# Fitting a minibinder to the loops of a bacterial phosphoesterase

A tryptophan lies among the surface loops of our target, a calcineurin-like phosphoesterase domain-containing protein from Burkholderiales. Its broad ring shares the site with histidines, acidic residues and other aromatics. We start with a 70-residue helical minibinder and try mutations on the running best, the top design so far. Every structure and outcome here comes from computation, with no affinity measured.

The target: MKIIQFSDLHITPPDGLLFGSDPLDRLRSCVQHVNRHHADADLCVLTGDLTHAGHPRAYERLCEGLQDLIPPVRLMMGNHDSRSAFHSVFPQATTDLPGFVQHAETLGDWRLIYLDTLEDGYTNGFLCTRRLQWLQQELAAHSGPVMLFSHHPLPALQYPSMDWLRMSNASDLLPLLKAHPAPVHLFSGHVHRCASGVWNGLHFVTVNGTNHQHELDLEREGAATSTFEPASYALILPNADGLTVHFQPFGYEELRFPYTGDLSALKCV

The starting binder: DFKEEFKKEFEELKKESGLDESLFEGQKNLLNELQDFIGYLEYLGAEENPELIKKAEKLFKKYGKKFVRR

Here is the predicted structure of the unmutated complex.
Amino acid sequence: MKIIQFSDLHITPPDGLLFGSDPLDRLRSCVQHVNRHHADADLCVLTGDLTHAGHPRAYERLCEGLQDLIPPVRLMMGNHDSRSAFHSVFPQATTDLPGFVQHAETLGDWRLIYLDTLEDGYTNGFLCTRRLQWLQQELAAHSGPVMLFSHHPLPALQYPSMDWLRMSNASDLLPLLKAHPAPVHLFSGHVHRCASGVWNGLHFVTVNGTNHQHELDLEREGAATSTFEPASYALILPNADGLTVHFQPFGYEELRFPYTGDLSALKCV
Amino acid sequence: DFKEEFKKEFEELKKESGLDESLFEGQKNLLNELQDFIGYLEYLGAEENPELIKKAEKLFKKYGKKFVRR
Repeated sequence: MKIIQFSDLHITPPDGLLFGSDPLDRLRSCVQHVNRHHADADLCVLTGDLTHAGHPRAYERLCEGLQDLIPPVRLMMGNHDSRSAFHSVFPQATTDLPGFVQHAETLGDWRLIYLDTLEDGYTNGFLCTRRLQWLQQELAAHSGPVMLFSHHPLPALQYPSMDWLRMSNASDLLPLLKAHPAPVHLFSGHVHRCASGVWNGLHFVTVNGTNHQHELDLEREGAATSTFEPASYALILPNADGLTVHFQPFGYEELRFPYTGDLSALKCV
Repeated sequence: DFKEEFKKEFEELKKESGLDESLFEGQKNLLNELQDFIGYLEYLGAEENPELIKKAEKLFKKYGKKFVRR
């Protein structure tokens, strides 16, 4: 089983640049890399902020950018997205909860759960009572290991400029997740950084964006600084003992270094 | 309310910047728009607008947590 996660695409309408770059070109570079190296992936999960401003024309361009992607896709909402604009372009998108872009599926022994953490008018994440009840039912119906995808991280990441914009009610989810009889792994975007750790015994991962990143500053409490540090996708590899995550950069010049030197020249005294 | 105060202060910063508003207009919420504004000030030359960036960051800190869903 092989799952690809990428996030925070920030697709703009036609002729729209974001910080001097066309996010669609960046997405196409991601798609090309995935197709070349991981055409056999079971799924690509896009963990929200599909568009920069929720514009219908941006969702149309997203559809163009994804049309050549070989693995199947799963699309999620982030705080920059519009549900109504998304549905106008993707009318057949799966949802298990009317009014939200939220669903779950089984892949092998794993339950994959895709949360909708968007709260209109807010930048931080939130899961209302209806979405929480749906999550409780999904966790109760399955006893196997879980991959929980959300745009917003549940934990604080010791990243002051972004932590206040996380899931504000993660404490409402935690009892449900801890009560689950098998491991639960958390996968998010939003922070435009690759990170991993443990929160209350739960493994978590964030992946950086396909277009632009946020600079790591452990002291900055204001708005995060945007950068063009190399974009990555996450390669998620479940196995009998758990799972492994690789962060794969793309859109940079790849130089491979075969060692072709004379080993006798490396002789030490 | 705080949104009207925020809008007034933000409009003054946008006027002071001289930036084309189409660079950051159209966001779904005011905090996202301010983040774009700061991002463009930094992209176009933090060294050329250090005092304006400081003013925009103060506005972000002053109102930012008021835009949080609790």

## Y43->F

Does this tyrosine in the binder's second helix need its hydroxyl? Predicted binding is essentially unchanged without it. Either ring rests against the target's F19 and G20, suggesting that the ring supplies the useful contact. The starting design remains the running best.

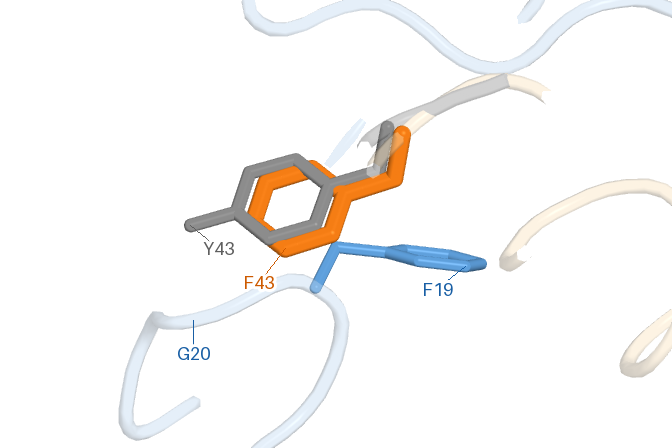
Y43->F beside target F19 and G20, with the old side chain in gray, the new one in orange and target residues in blue. Throughout, dashed lines are the polar contacts of just the one model drawn; the text counts only contacts that most of the models share.

## G39->H/R70->A

What about a histidine in helix 2 and an alanine at the binder's tip? This mutant is expected to be a weaker binder, and is set aside. G39 only grazes target F19, whereas H39 presses against F19 and S226 and hydrogen bonds to S226 and the A224 backbone. Position 70 stays at the fringe of target F126 and S168. The added contacts don't explain the loss, and either mutation could be responsible.

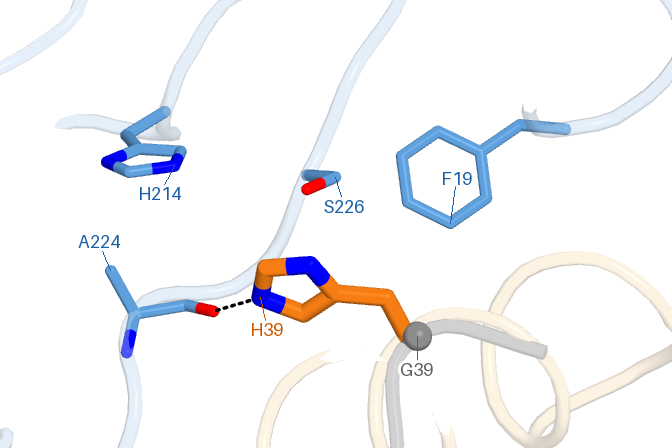
G39->H with target F19, H214, A224 and S226.

## F60->L

How does leucine compare with phenylalanine in helix 3? Predicted binding is improved, making this the running best. L60 meets the same target residues, W164, G222 and A223, while binder Q35 gains a hydrogen bond to the G222 backbone. The smaller side chain may let the helices settle more comfortably here.

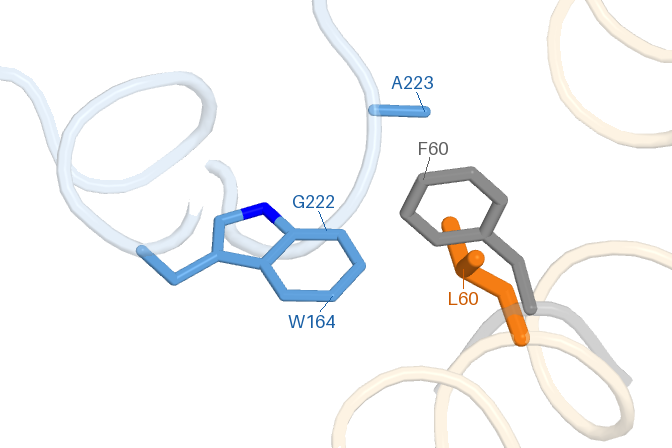
F60->L with target W164, G222 and A223.

## Q27->K/E57->A

What happens with a lysine in the loop before helix 2 and an alanine in helix 3? Predicted binding is sharply reduced, so neither is kept. Like the glutamine, K27 hydrogen bonds to the side chain and backbone of target H52, and it also touches A53. A57 gives up the glutamate's salt bridge to target R220. That loss, or a positive charge beside the histidine, could be costly, but this pair cannot tell us which.

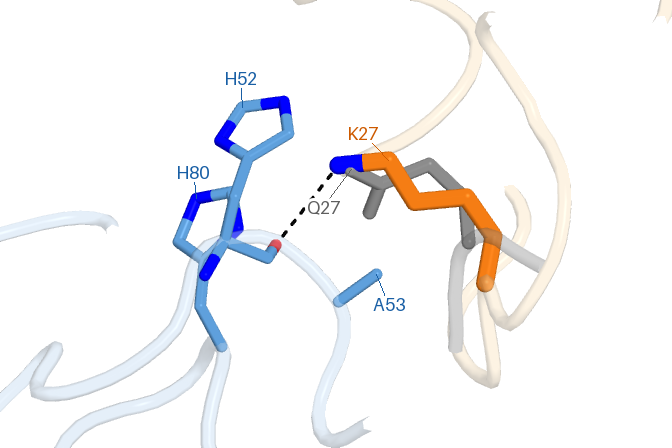
Q27->K with target H52, A53 and H80.

## G39->A/Y43->F/V68->I

Do two mutations in helix 2 and one in the tail shift the result? Together they give what is expected to be a stronger binder, and all three enter the running best. A39 sits against target F19, which glycine hardly reached. F43 stays on F19 but loses the tyrosine's hydrogen bond to its backbone. I68 keeps the valine's contact with target W164 and extends to N124.

Alanine favors helices, and both it and isoleucine add a little nonpolar surface. Since Y43->F made little difference earlier, these are plausible contributors, though neither is tested alone.

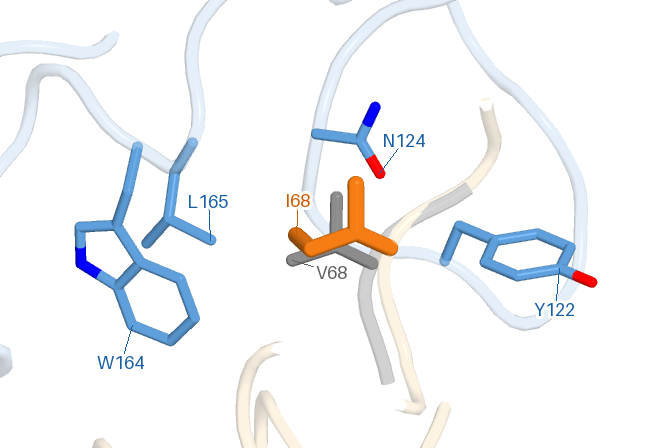
V68->I with target Y122, N124, W164 and L165.

## F67->I

Does the end of helix 3 need an aromatic ring? Predicted binding is about the same with isoleucine, and the running best stands. F67 skims target Y122 and N124, and I67 skims only Y122, so there seems little contact to lose. Elsewhere, binder K28 gains contact with target A53 and drops its salt bridge to D120.

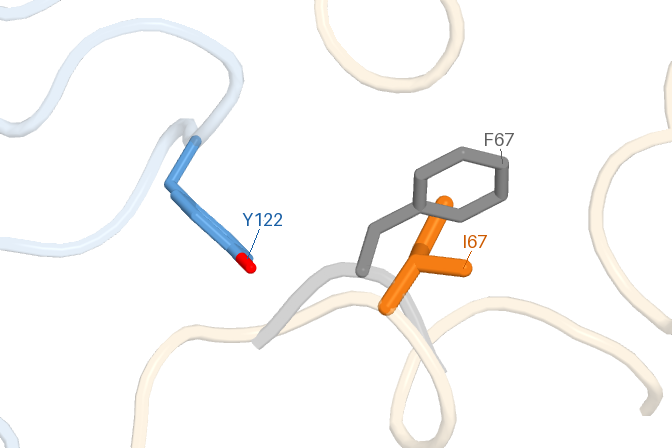
F67->I beside target Y122.

## L31->I

Does moving a side-chain branch matter in helix 2? The mutant is expected to bind about as well, and is not adopted. Both isomers lie against target T123 and W164, which apparently accept either shape. The salt bridge from binder K28 to target D120 disappears again, at no clear cost.

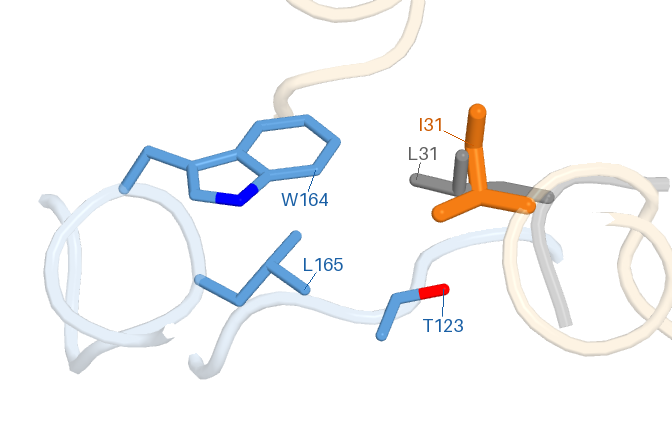
L31->I with target T123, W164 and L165.

## Q35->L/F67->L

What do leucines in helices 2 and 3 bring? Predicted binding improves, and the running best takes both. L35 trades the glutamine's hydrogen bond to the target's G222 backbone for nonpolar contact with A223. L67, like the phenylalanine, only brushes Y122. Binder N29 now leans on target Y122, and K28 takes over from Q27 against A53 while losing its D120 salt bridge.

A greasy side chain plausibly suits the methyl group of A223, although the gain belongs to the pair.

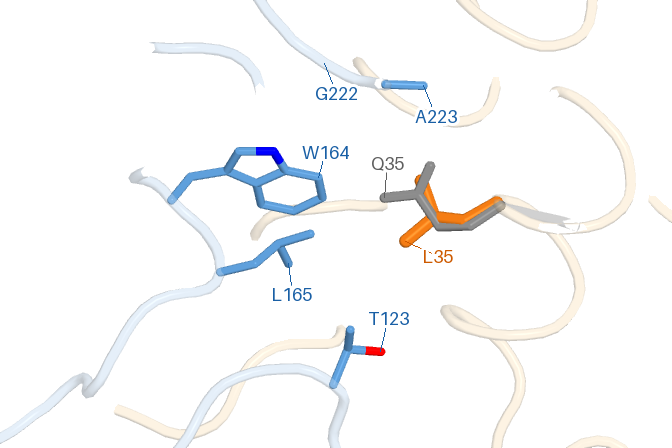
Q35->L with target T123, W164, L165, G222 and A223.

## Q27->L/L35->V/Y40->M

How does the binder take one loop mutation and two in helix 2? It is expected to be a far weaker binder, and the running best is retained. Beforehand, Q27 hydrogen bonds to target H52 and H80, L35 contacts A223, and Y40 covers L18 and F19. The mutant has no reliably modelled position on the target, so its contacts cannot be read. Losing a polar amide, shortening a leucine or removing a ring could each contribute.

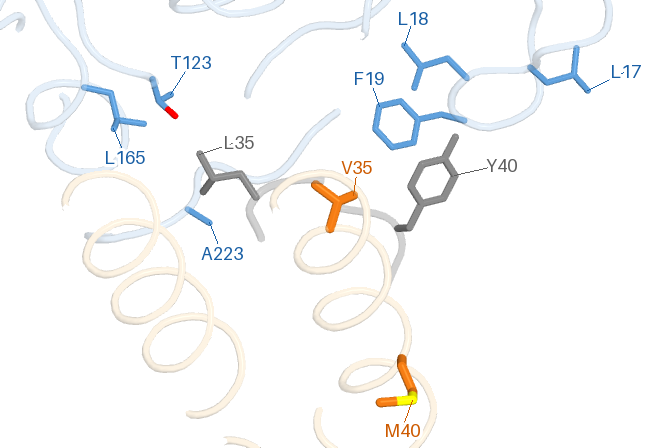
Y40->M and L35->V, overlaid on the earlier design's pose, with target L17, L18, F19, T123, L165 and A223.

## F43->Y/L60->F

What if these two helix positions return to their starting residues? Predicted binding is reduced, so F43 and L60 stay. Y43 regains its hydrogen bond to the target's F19 backbone. F60 touches target W164 and G222 but misses A223, which leucine reaches, and binder R69 loses its backbone hydrogen bond to S168. The earlier single mutants point to position 60 as the likelier cause.

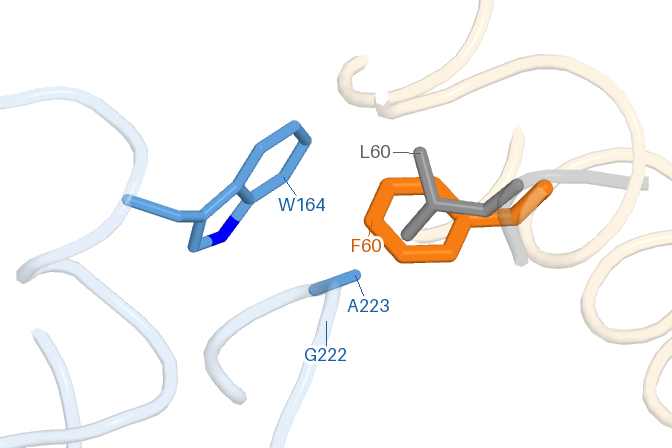
L60->F with target W164, G222 and A223.

## L31->V/N32->Y

Can neighbors in helix 2 shrink and grow together? Predicted binding falls steeply, and the mutant is dropped. V31 loses the leucine's contact with target W164 and scarcely reaches T123. Y32 still hydrogen bonds to target N79 and touches H80, but merely rests on T123, where asparagine hydrogen bonds.

Binder Q27 also loses its hydrogen bond to H80, and K28 slips off D81 and S82. Valine may be too short, tyrosine too bulky for this polar spot, or both.

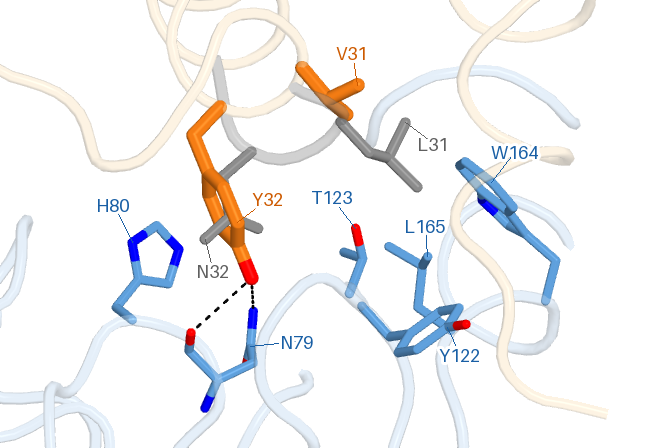
N32->Y and L31->V with target N79, H80, Y122, T123, W164 and L165.

## K55->R

Does the type of positive side chain matter here in helix 3? Predicted binding hardly moves, and K55 stays. Neither residue makes lasting contact with the target, which probably accounts for the indifference.

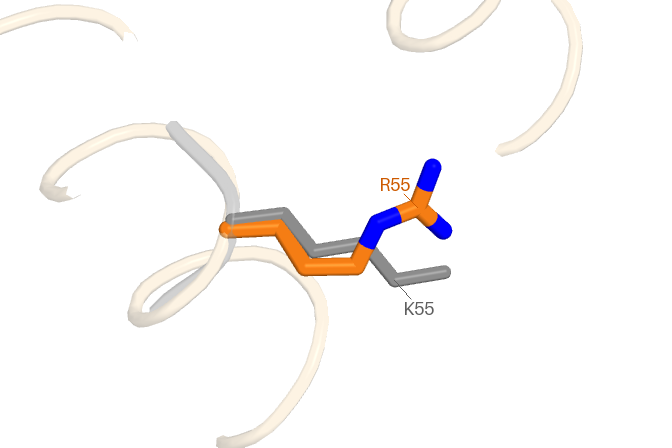
K55->R, with no target residue near enough to draw.

## L67->K

What does a charge do at the end of helix 3? The mutant is expected to be a much weaker binder, and leucine is kept. L67 only grazes target Y122, yet with lysine no dependable pose emerges. So slight a contact doesn't explain the drop. Phenylalanine, isoleucine and leucine are all tolerated, so a hydrophobic residue here may support the binder's own fold or position its tail.

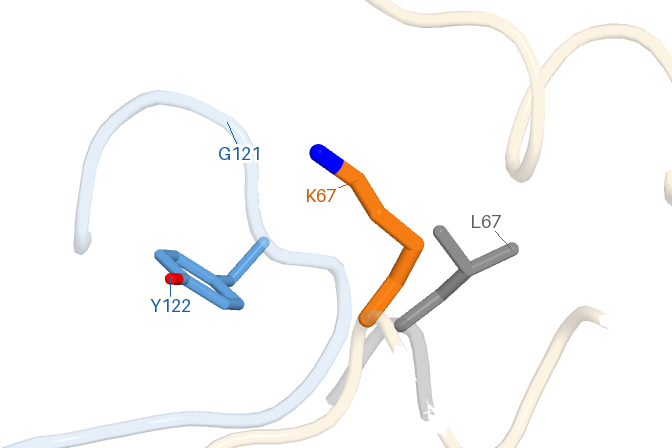
L67->K with target G121 and Y122.

## K54->E

And reversing a charge earlier in that helix? Predicted binding is effectively unchanged, as is the running best. Neither lysine nor glutamate steadily engages the target, so this charge seems to matter little.

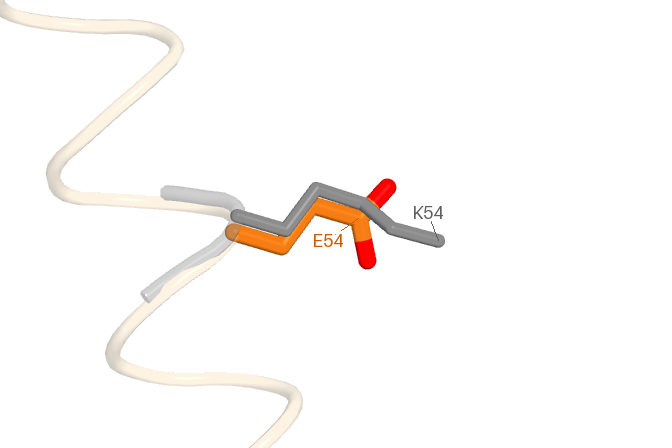
K54->E, with no target residue within drawing range.

## Q27->L

What does this loop mutation do alone? Predicted binding is greatly reduced, and Q27 stays. The glutamine hydrogen bonds to target H80 and to the side chain and backbone of H52. Leucine's side chain cannot form such bonds, and the mutant finds no convincing pose. This suggests that Q27 is a polar anchor, and that replacing it could alone account for the drop with Q27->L/L35->V/Y40->M.

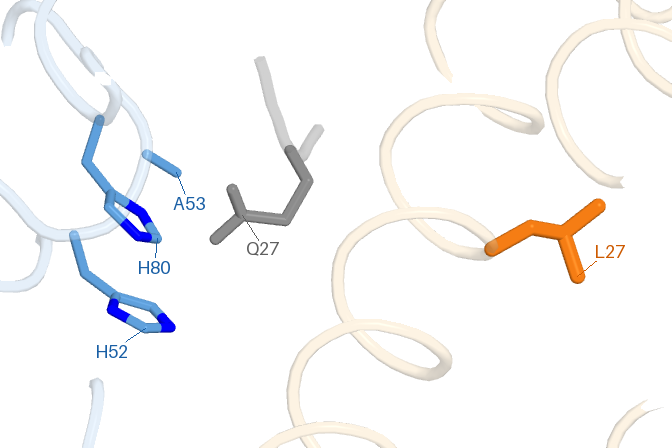
Q27->L, overlaid on the earlier design's pose, with target H52, A53 and H80.

## The resulting design

The best design overall carries Q35->L/G39->A/Y43->F/F60->L/F67->L/V68->I. Its interface is confidently modelled, and it is expected to be a far stronger binder than the start.

Its sequence: DFKEEFKKEFEELKKESGLDESLFEGQKNLLNELLDFIAYLEFLGAEENPELIKKAEKLLKKYGKKLIRR

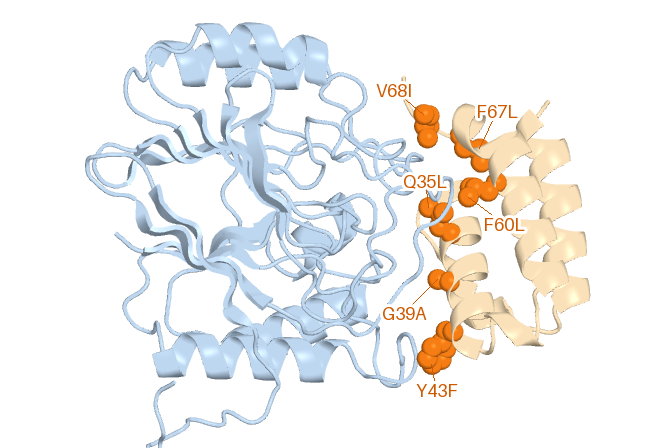
The final complex, with the target in pale blue, the binder in pale orange and side chains that differ from the start as orange spheres.

## What this target wants

The predictions favor compact polar amides at the target's histidines: binder Q27 at H52 and H80, and N32 among N79, H80 and T123. Binder D36 also hydrogen bonds to H52, and R69 forms a salt bridge with target E119, though neither is varied.

Around these, they favor well-sized nonpolar side chains. Against target W164, that means leucine or isoleucine at binder position 31, leucine at 60 and isoleucine at 68. Binder L35 meets target A223, while A39, Y40 and an aromatic ring at 43 cover target F19. Position 67 does best staying hydrophobic.

The clearest things to avoid are leucine at binder position 27, lysine at 67 and, less severely, phenylalanine at 60. The combinations Q27->K/E57->A, L31->V/N32->Y and G39->H/R70->A are also disfavored, with the blame unresolved within each pair.